How can a small protein grip a surface where long, flexible, charged side chains lie among hydrophobic groups and exposed backbone? Every polar group it covers gives up some water and needs a suitable partner in return. Here the surface belongs to a bacterial ABM domain-containing protein, and the binder is a helical minibinder of 94 residues.

Target sequence: MNLLRVVRMTFEEKHIQDFINNFEENKQKIRHFEGCKHLELWQDAHNPCIFLTYSHWESEEKLNEYRKSELFGKVWKKTKPLFSEKAVAFSSFQKTLVE

Starting binder: SEEDEEEIERLYFELHNRTVDVLAGMRKRAEAQGLPFAIDIDRYGFDPEGRSELFAEMFEAARRLGDEDAERKIRRLVALAAVLREVVEKAARR

Here is the predicted structure of the unmutated complex.
């Protein structure tokens, strides 16, 4: 059962474009990292400084391998300085699907 | 400097990667005992305060699990974080 992952990031307005450029540069590498099954980037509908990643991972172990990867390190090195506040993150399993 | 930034980055990722591993081990220990484990490393900030909050929660969880190995490893993470803090402060003075 895939692990559903949400990371909510808040940026300073002046850093939004730098974040977008960083994500665009790396999105395919992240999406195709072993164990990643899905990747989306959302922008908050009312606060343009807030972005969320929504991703699917085969397991917590696969997510942890990504967390320890050189790719994660490089992406985070460029992204972390751009935050205006701490990130919010959590993982879930799909309990019910309503179609 | 570039050399200081490389050292800071290396220590940061060493600390981060070890923390990921300690948490993974604790989660397995909790699962083996039928106990919940809800600590998520990405909820905590990457600054010294965020790491301190994370380590405090990890200590509390390790004690609840009776996980003395995790407690020892967390103390080592705290020590490594202190080294990183010192390196960052020294670089800022240059």
């Amino acid at each position: 059962m895939n692990l559903l992952r949400v990371v909510r990031m808040t940026f300073e307005e002046k850093h939004i474009q730098d974040f977008i450029n960083n994500f665009e540069e790396n999105k395919q590498k992240i999406r195709h990292f072993e164990g990643c099954k899905h990747l989306e980037l959302w922008q908050d509908a009312h606060n343009p400084c807030i972005f969320l990643t929504y991703s699917h991972w085969e397991s917590e172990e696969k997510l942890n391998e990504y967390r320890k990867s050189e790719l994660f390190g490089k992406v985070w090195k460029k992204t972390k300085p751009l935050f205006s506040e701490k990130a919010v993150a959590f993982s879930s399993f799909q309990k019910t699907l309503v179609e | 400097s570039e050399e200081d930034e490389e050292e800071i980055e290396r220590l940061y990722f060493e600390l981060h990667n070890r923390t990921v591993d300690v948490l993974a081990g604790m989660r397995k220990r909790a699962e083996a005992q039928g106990l919940p484990f809800a600590i998520d490393i990405d909820r905590y900030g990457f600054d010294p305060e965020g790491r301190s909050e994370l380590f405090a929660e990890m200590f509390e969880a390790a004690r609840r699990l009776g996980d003395e190995d995790a407690e020892r490893k967390i103390r080592r993470l705290v020590a490594l974080a202190a080294v990183l803090r010192e390196v960052v402060e020294k670089a800022a003075r240059r």

The binder's first helix lies along the target from E60 to K77, while the following loop reaches target R5, R67, K80 and A89. Each mutant is made from the working design, the best one so far. All structures and binding changes are computed by a model that predicts and rates each interface, and none is measured.

## Mutant 1: E9D

Problem: Binder E9, in the first helix, rests against target K77 and forms a salt bridge with it. What happens when E9D shortens this acid by one carbon?

Solution: Predicted affinity rises, and this becomes the working design. D9 holds the same contacts, so the cause is unclear. Elsewhere, the backbone of binder G45 gains a hydrogen bond to target K80, binder H16 trades its hydrogen bond with target R67 for packing, and binder F46 loosens from target W76 and K80.

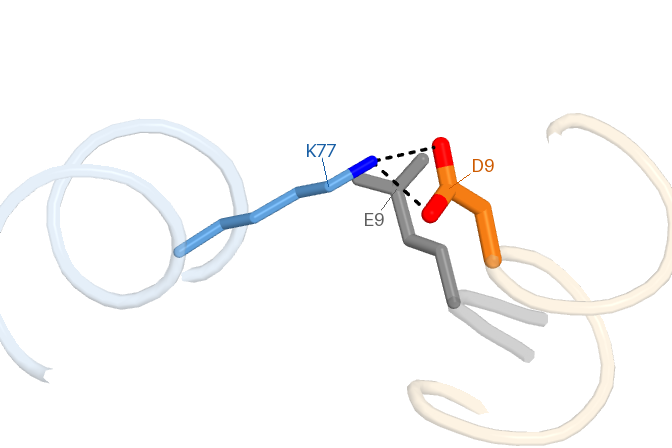
E9D beside target K77, with the old side chain gray, the new one orange and the target's residues blue. These views use one predicted model apiece and draw its polar contacts as dashes; the text follows the consensus of the predictions, so the two can differ.

## Mutant 2: H16R, D42L, G45Q

Problem: Binder H16 lies against target R67 and F72, D42 pairs with target R5 and R67, and G45 hydrogen-bonds to target K80. How do H16R, D42L and G45Q fare together?

Solution: The mutant ranks far worse. L42 finds target V7, F72, W76 and A89, R16 bonds to the R67 backbone, and Q45 only grazes K80 and F83. Hydrophobic contact may not repay the lost salt bridges, although no replacement is isolated here.

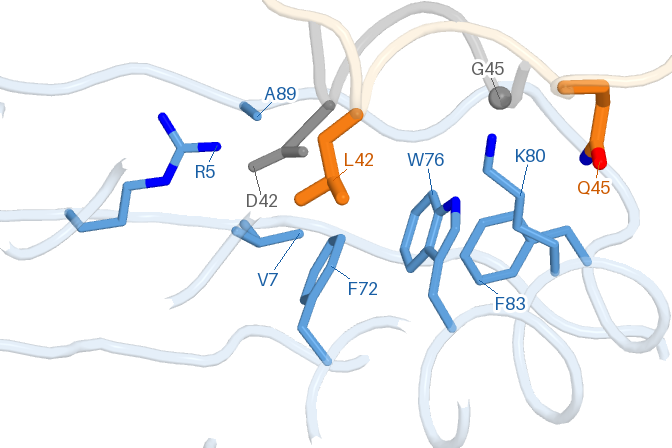
D42L and G45Q with target R5, F72, W76 and K80.

## Mutant 3: D9N, D21T, A24P

Problem: Binder D9 and D21 pair with target K77 and K68, respectively, and A24 brushes target N64. What follows from D9N, D21T and A24P?

Solution: Computed binding goes down sharply, and the model cannot place the binder reliably. Removing acids that face lysines could contribute, as could proline, which interrupts a helix's hydrogen bonding.

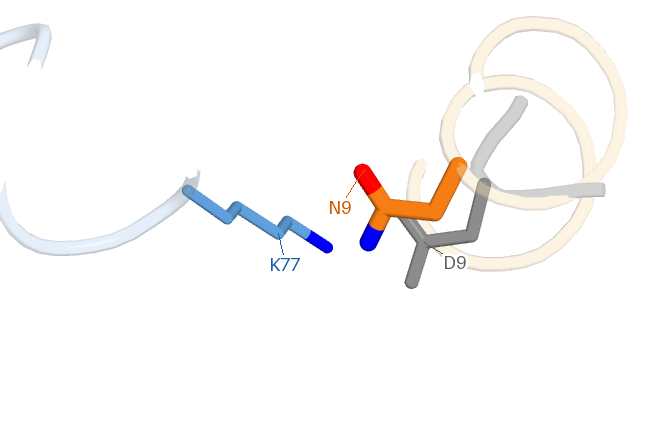
D9N near target K77, with the mutant laid onto the working design's pose.

## Mutant 4: H16N, D21L, I41V

Problem: Binder H16 touches target R67 and F72, D21 pairs with target K68, and I41 leans on R67. What do H16N, D21L and I41V do?

Solution: By the model, this mutant is far less likely to bind, and its position is uncertain. Smaller side chains around R67 and an uncharged neighbor for K68 are both plausible costs.

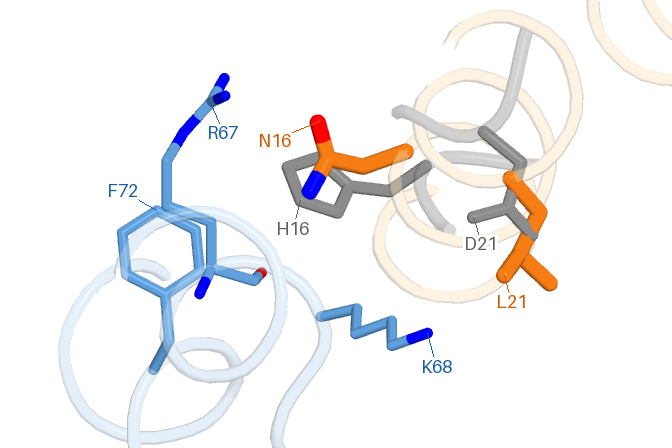
H16N and D21L with target R67, K68 and F72.

## Mutant 5: D9E, R43W, E53Y

Problem: Binder D9 pairs with target K77, R43 skims target K86, A87 and A89, and E53, in the second helix, pairs with K86. Where do D9E, R43W and E53Y lead?

Solution: Predicted affinity is much lower. W43 packs against A89 and bonds to its backbone, but Y53 hardly reaches K86, and binder H16 and G45 lose contacts. E9 keeps its salt bridge yet reverses the earlier favorable replacement, and removing the charge at 53 probably adds to the loss.

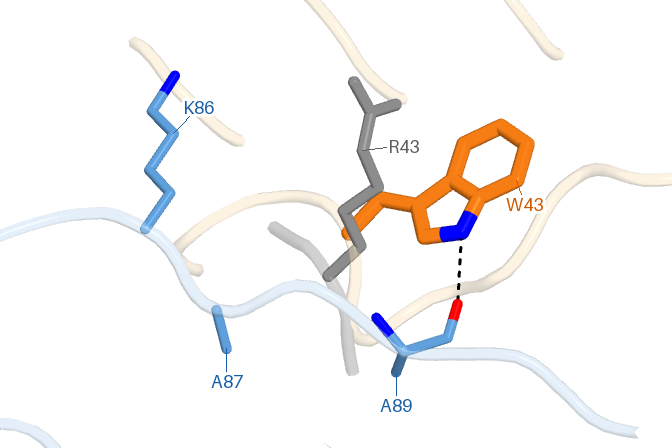
R43W beside target K86, A87 and A89.

## Mutant 6: H16R

Problem: Binder H16 sits against target R67 and F72. What does H16R do alone?

Solution: It ranks worse. R16 keeps the F72 contact and bonds to the R67 backbone, but binder D9 stops packing against target K77 and binder G45 loses its bond to target K80. A positive charge may be unwelcome beside R67. The drop is smaller than in mutant 2, suggesting that the other replacements there carried a further cost.

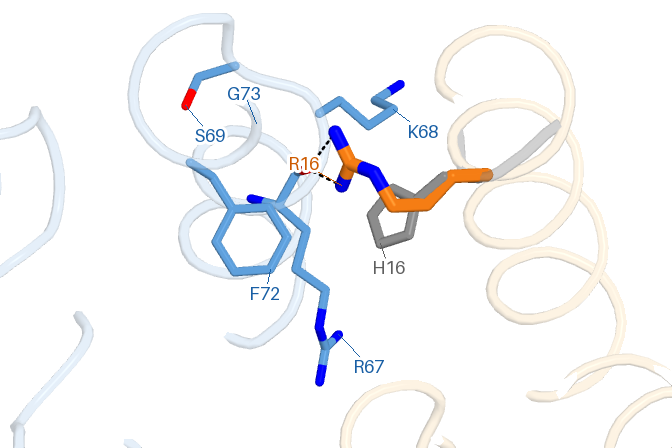
H16R among target R67, K68, S69, F72 and G73.

## Mutant 7: D21E, D40G, Y44F

Problem: Binder D21 pairs with target K68, D40 bridges target R5 and R67 while touching A89, and binder Y44 has no consistent partner. What is the effect of D21E, D40G and Y44F?

Solution: Predicted affinity falls steeply, leaving no dependable structure of the complex. D40G is the most drastic change chemically, since it removes a charge and loosens the loop, but the other replacements may matter too.

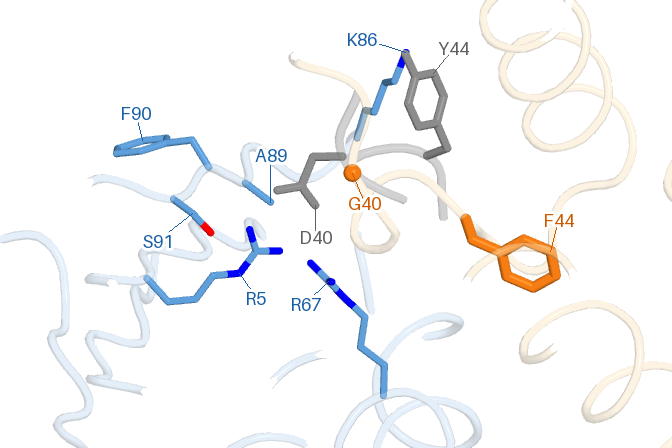
D40G and Y44F near target R5, R67, K86 and A89, overlaid on the working design's pose.

## Mutant 8: V20Q

Problem: Binder V20 nestles among target N64, R67 and K68. How does V20Q, a longer and polar side chain, suit these polar neighbors?

Solution: The mutant ranks far worse, and the model settles on no convincing arrangement. Arginine and lysine have hydrocarbon stems beneath their charged tips. Compact valine probably fits against these, where glutamine would need more room and hydrogen-bond partners.

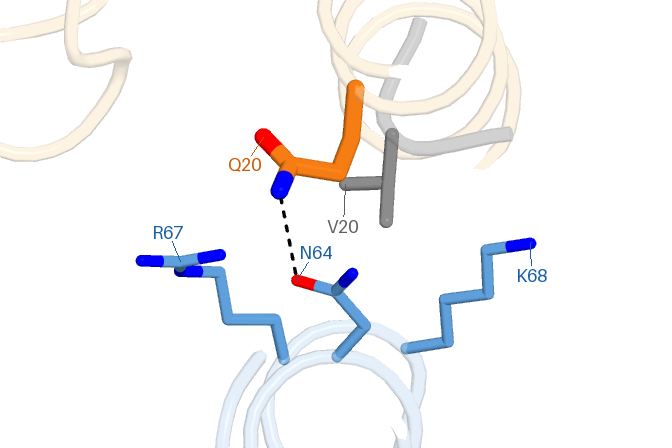
V20Q with target N64, R67 and K68.

## Mutant 9: Y12L

Problem: Binder Y12, in the first helix, hydrogen-bonds to target W76. What does Y12L change?

Solution: Predicted affinity is about the same, so the working design keeps Y12. L12 has no regular partner, while binder F46 now touches W76 and the backbone bond to target K80 passes from binder G45 to Y44. The tyrosine's bond seems either dispensable or offset by these shifts.

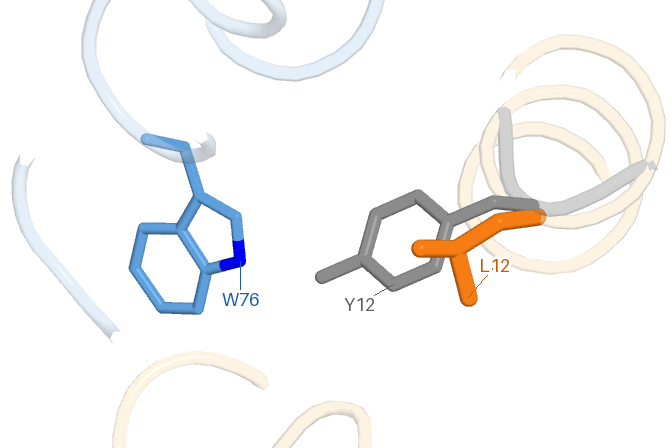
Y12L beside target W76.

## Mutant 10: D42W, R43Y, Y44E

Problem: In the binder's loop, D42 pairs with target R5 and R67, R43 lightly touches target K86, A87 and A89, and Y44 lacks a lasting contact. How do D42W, R43Y and Y44E compare?

Solution: Computed binding drops a long way. W42 spreads over target V7, F72, W76 and A87 through A89, Y43 grazes A87, and E44 pairs with K86. However, the salt bridges at 42 vanish, and binder H16 and V20 come off R67. As in mutant 2, hydrophobic packing appears a poor substitute for the aspartate, though neither mutant tests this alone.

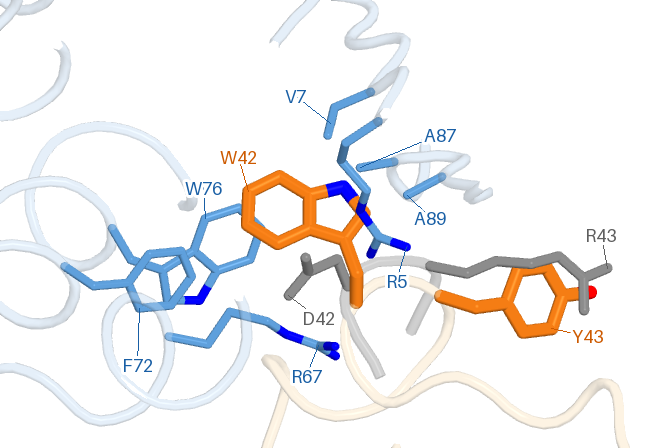
D42W and R43Y with target R5, R67, F72, W76 and A87.

## Mutant 11: D9S, V20D, A24Y

Problem: Binder D9 pairs with target K77, V20 contacts target N64, R67 and K68, and A24 just reaches N64. What comes of D9S, V20D and A24Y?

Solution: The model finds binding much less likely and offers no trustworthy placement. V20D may echo mutant 8, with a polar group unsuited to this spot despite nearby positive charges. The lost acid at 9 and added bulk at 24 are other candidates.

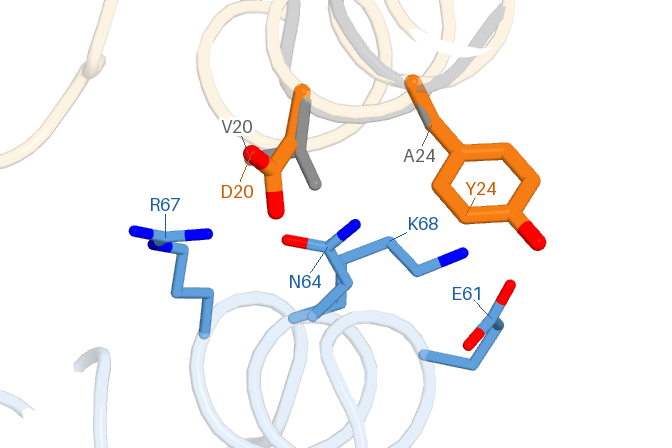
V20D and A24Y near target E61, N64, R67 and K68, superimposed on the working design's pose.

## Mutant 12: D21L, R27Y, D40N

Problem: Salt bridges join binder D21 to target K68, binder R27 to target E60, and binder D40 to target R5 and R67. How does the design respond to D21L, R27Y and D40N?

Solution: It ranks far worse, with a complex too uncertain to read contacts from. Each replacement neutralizes a paired charge, which suggests that these pairs matter collectively.

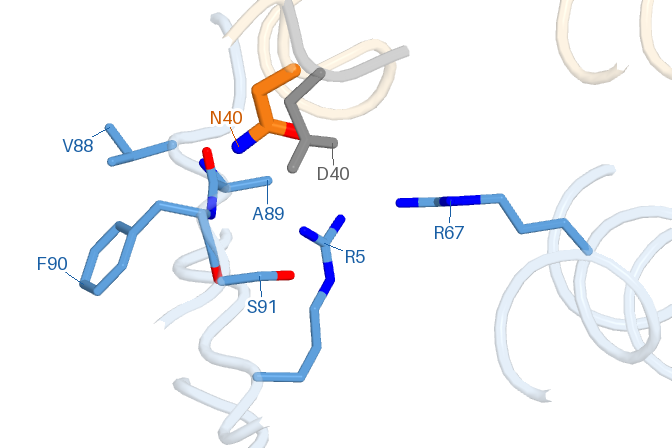
D40N near target R5, R67 and A89, shown on the working design's pose.

## Mutant 13: N17H, R43E, Y44Q

Problem: Binder N17 touches target K68 and bonds to its backbone, R43 skims target K86, A87 and A89, and Y44 has no fixed partner. What results from N17H, R43E and Y44Q?

Solution: Predicted affinity is far lower. H17 preserves the K68 contacts, while E43 and Q44 make only glancing ones. Binder H16 slips off target R67 and binder G45 loses its bond to target K80, but mutant 9 tolerates similar losses, so the contacts do not explain this result well.

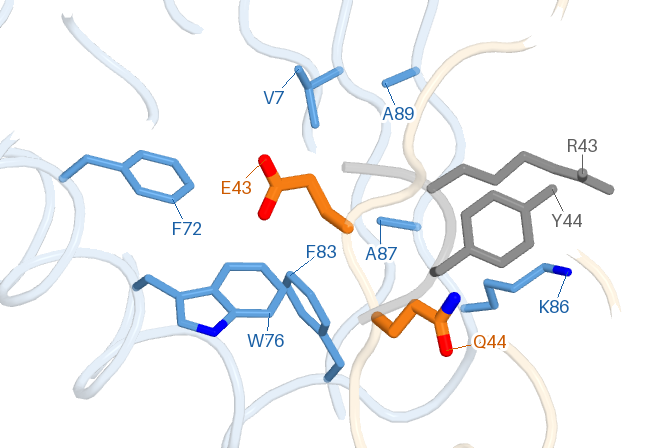
R43E and Y44Q with target F83, K86, A87 and A89.

## Mutant 14: R43Q, G45Q, P48E

Problem: Binder R43 brushes target K86, A87 and A89, G45 bonds to target K80, and P48, in the second helix, makes no sustained contact. What do R43Q, G45Q and P48E bring?

Solution: Computed binding goes up, and all three replacements enter the working design. Q43 lies along target K86 through A89, with hydrogen bonds to the backbone of A87 and A89. Q45 bonds to the K80 backbone, and the backbone of binder Y44 also engages K80, while E48 stays free. A closer fit between loop and target backbone is the likely reason, though the credit cannot be divided.

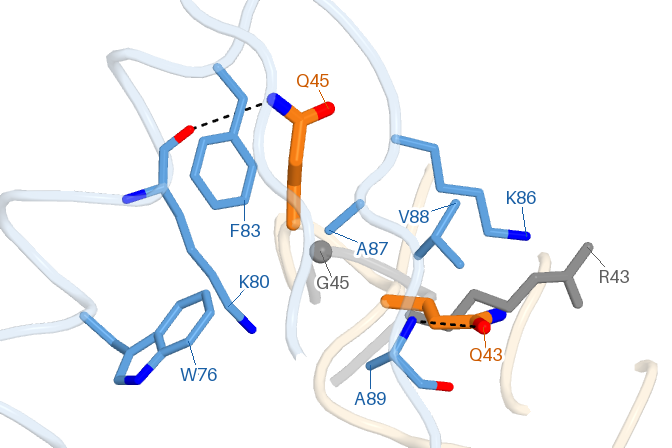
R43Q and G45Q with target K80 and K86 through A89.

## Mutant 15: Y12E, F46E, K73S

Problem: In this working design, binder F46 only grazes target K80, and neither binder Y12 nor K73, in the third helix, holds a stable contact. How do Y12E, F46E and K73S fare?

Solution: The mutant ranks better and becomes the working design. E12 forms a salt bridge with target K77, and E46 with K80. Binder F13 shifts from target G73 onto K68, S69 and E70, while S73 finds no partner. Matching lysines with acids probably helps, and all three replacements make the binder more negative opposite a largely positive site.

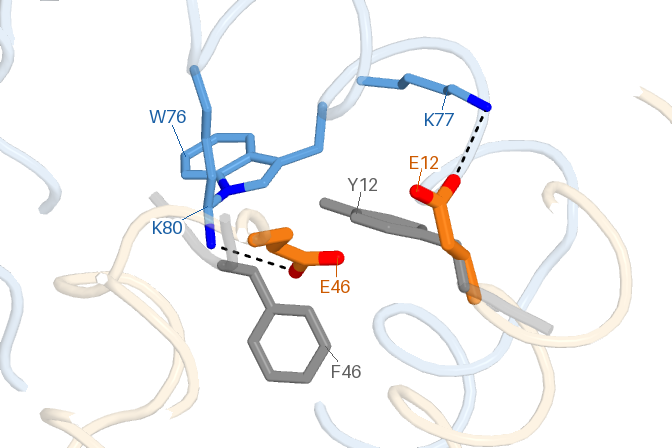
F46E and Y12E with target W76, K77 and K80.

## Mutant 16: E53R

Problem: Binder E53 forms a salt bridge with target K86. What happens when E53R reverses its charge?

Solution: Predicted affinity falls heavily, so E53 stays. R53 makes no persistent contact. Despite some new loop contacts, binder D40 loses its bridges to target R5 and R67, and binder H16 leaves target F72. Replacing attraction with repulsion near K86 may shift the wider interface.

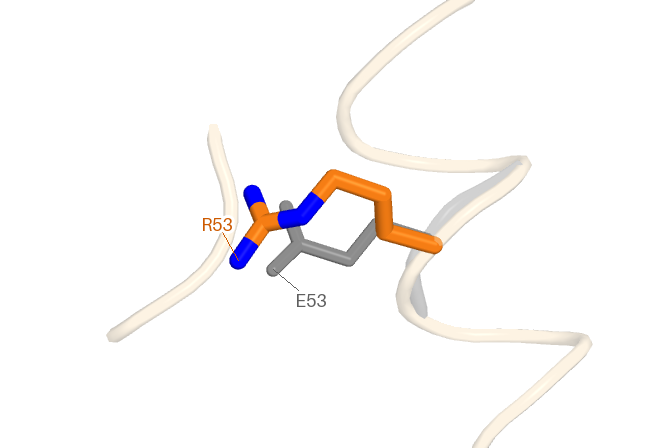
E53R, with the old binder laid onto the new pose and no target residue close enough to draw.

## What this target wants

The best design overall is mutant 15, which carries E9D, Y12E, R43Q, G45Q, F46E, P48E and K73S. It ranks far better than the start, and its interface is predicted with confidence.

Final binder: SEEDEEEIDRLEFELHNRTVDVLAGMRKRAEAQGLPFAIDIDQYQEDEEGRSELFAEMFEAARRLGDEDAERSIRRLVALAAVLREVVEKAARR

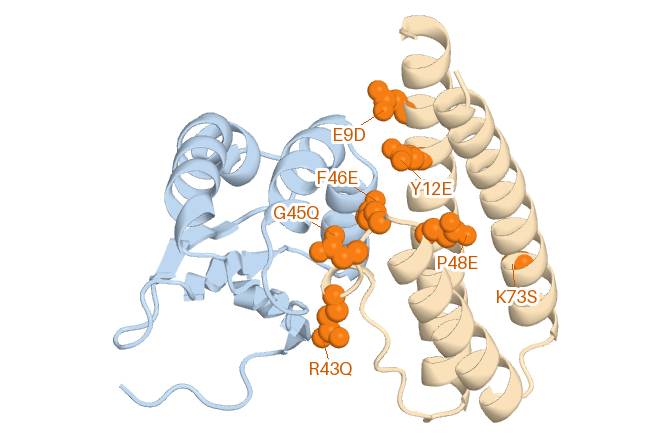
The final complex, with the target pale blue, the binder pale orange and side chains that differ from the start as orange spheres.

The predictions favor acids facing the target's positive groups: binder D9 and E12 at K77, D21 at K68, D40 and D42 at R5 and R67, E46 at K80, and E53 at K86. Binder R27 supplies the opposite charge for target E60.

Between these pairs, they favor compact, hydrophobic V20 and histidine over arginine at 16, with binder F13, N17 and I41 completing the packing. Glutamines at 43 and 45 appear suited to the target's exposed backbone.

They disfavor a polar residue at 20, a positive charge at 53, and combinations that strip away paired acids, even in exchange for broad hydrophobic contact. The preferences at binder positions 9, 16, 20 and 53 rest on single replacements, while the others are inferred from grouped changes and modelled contacts.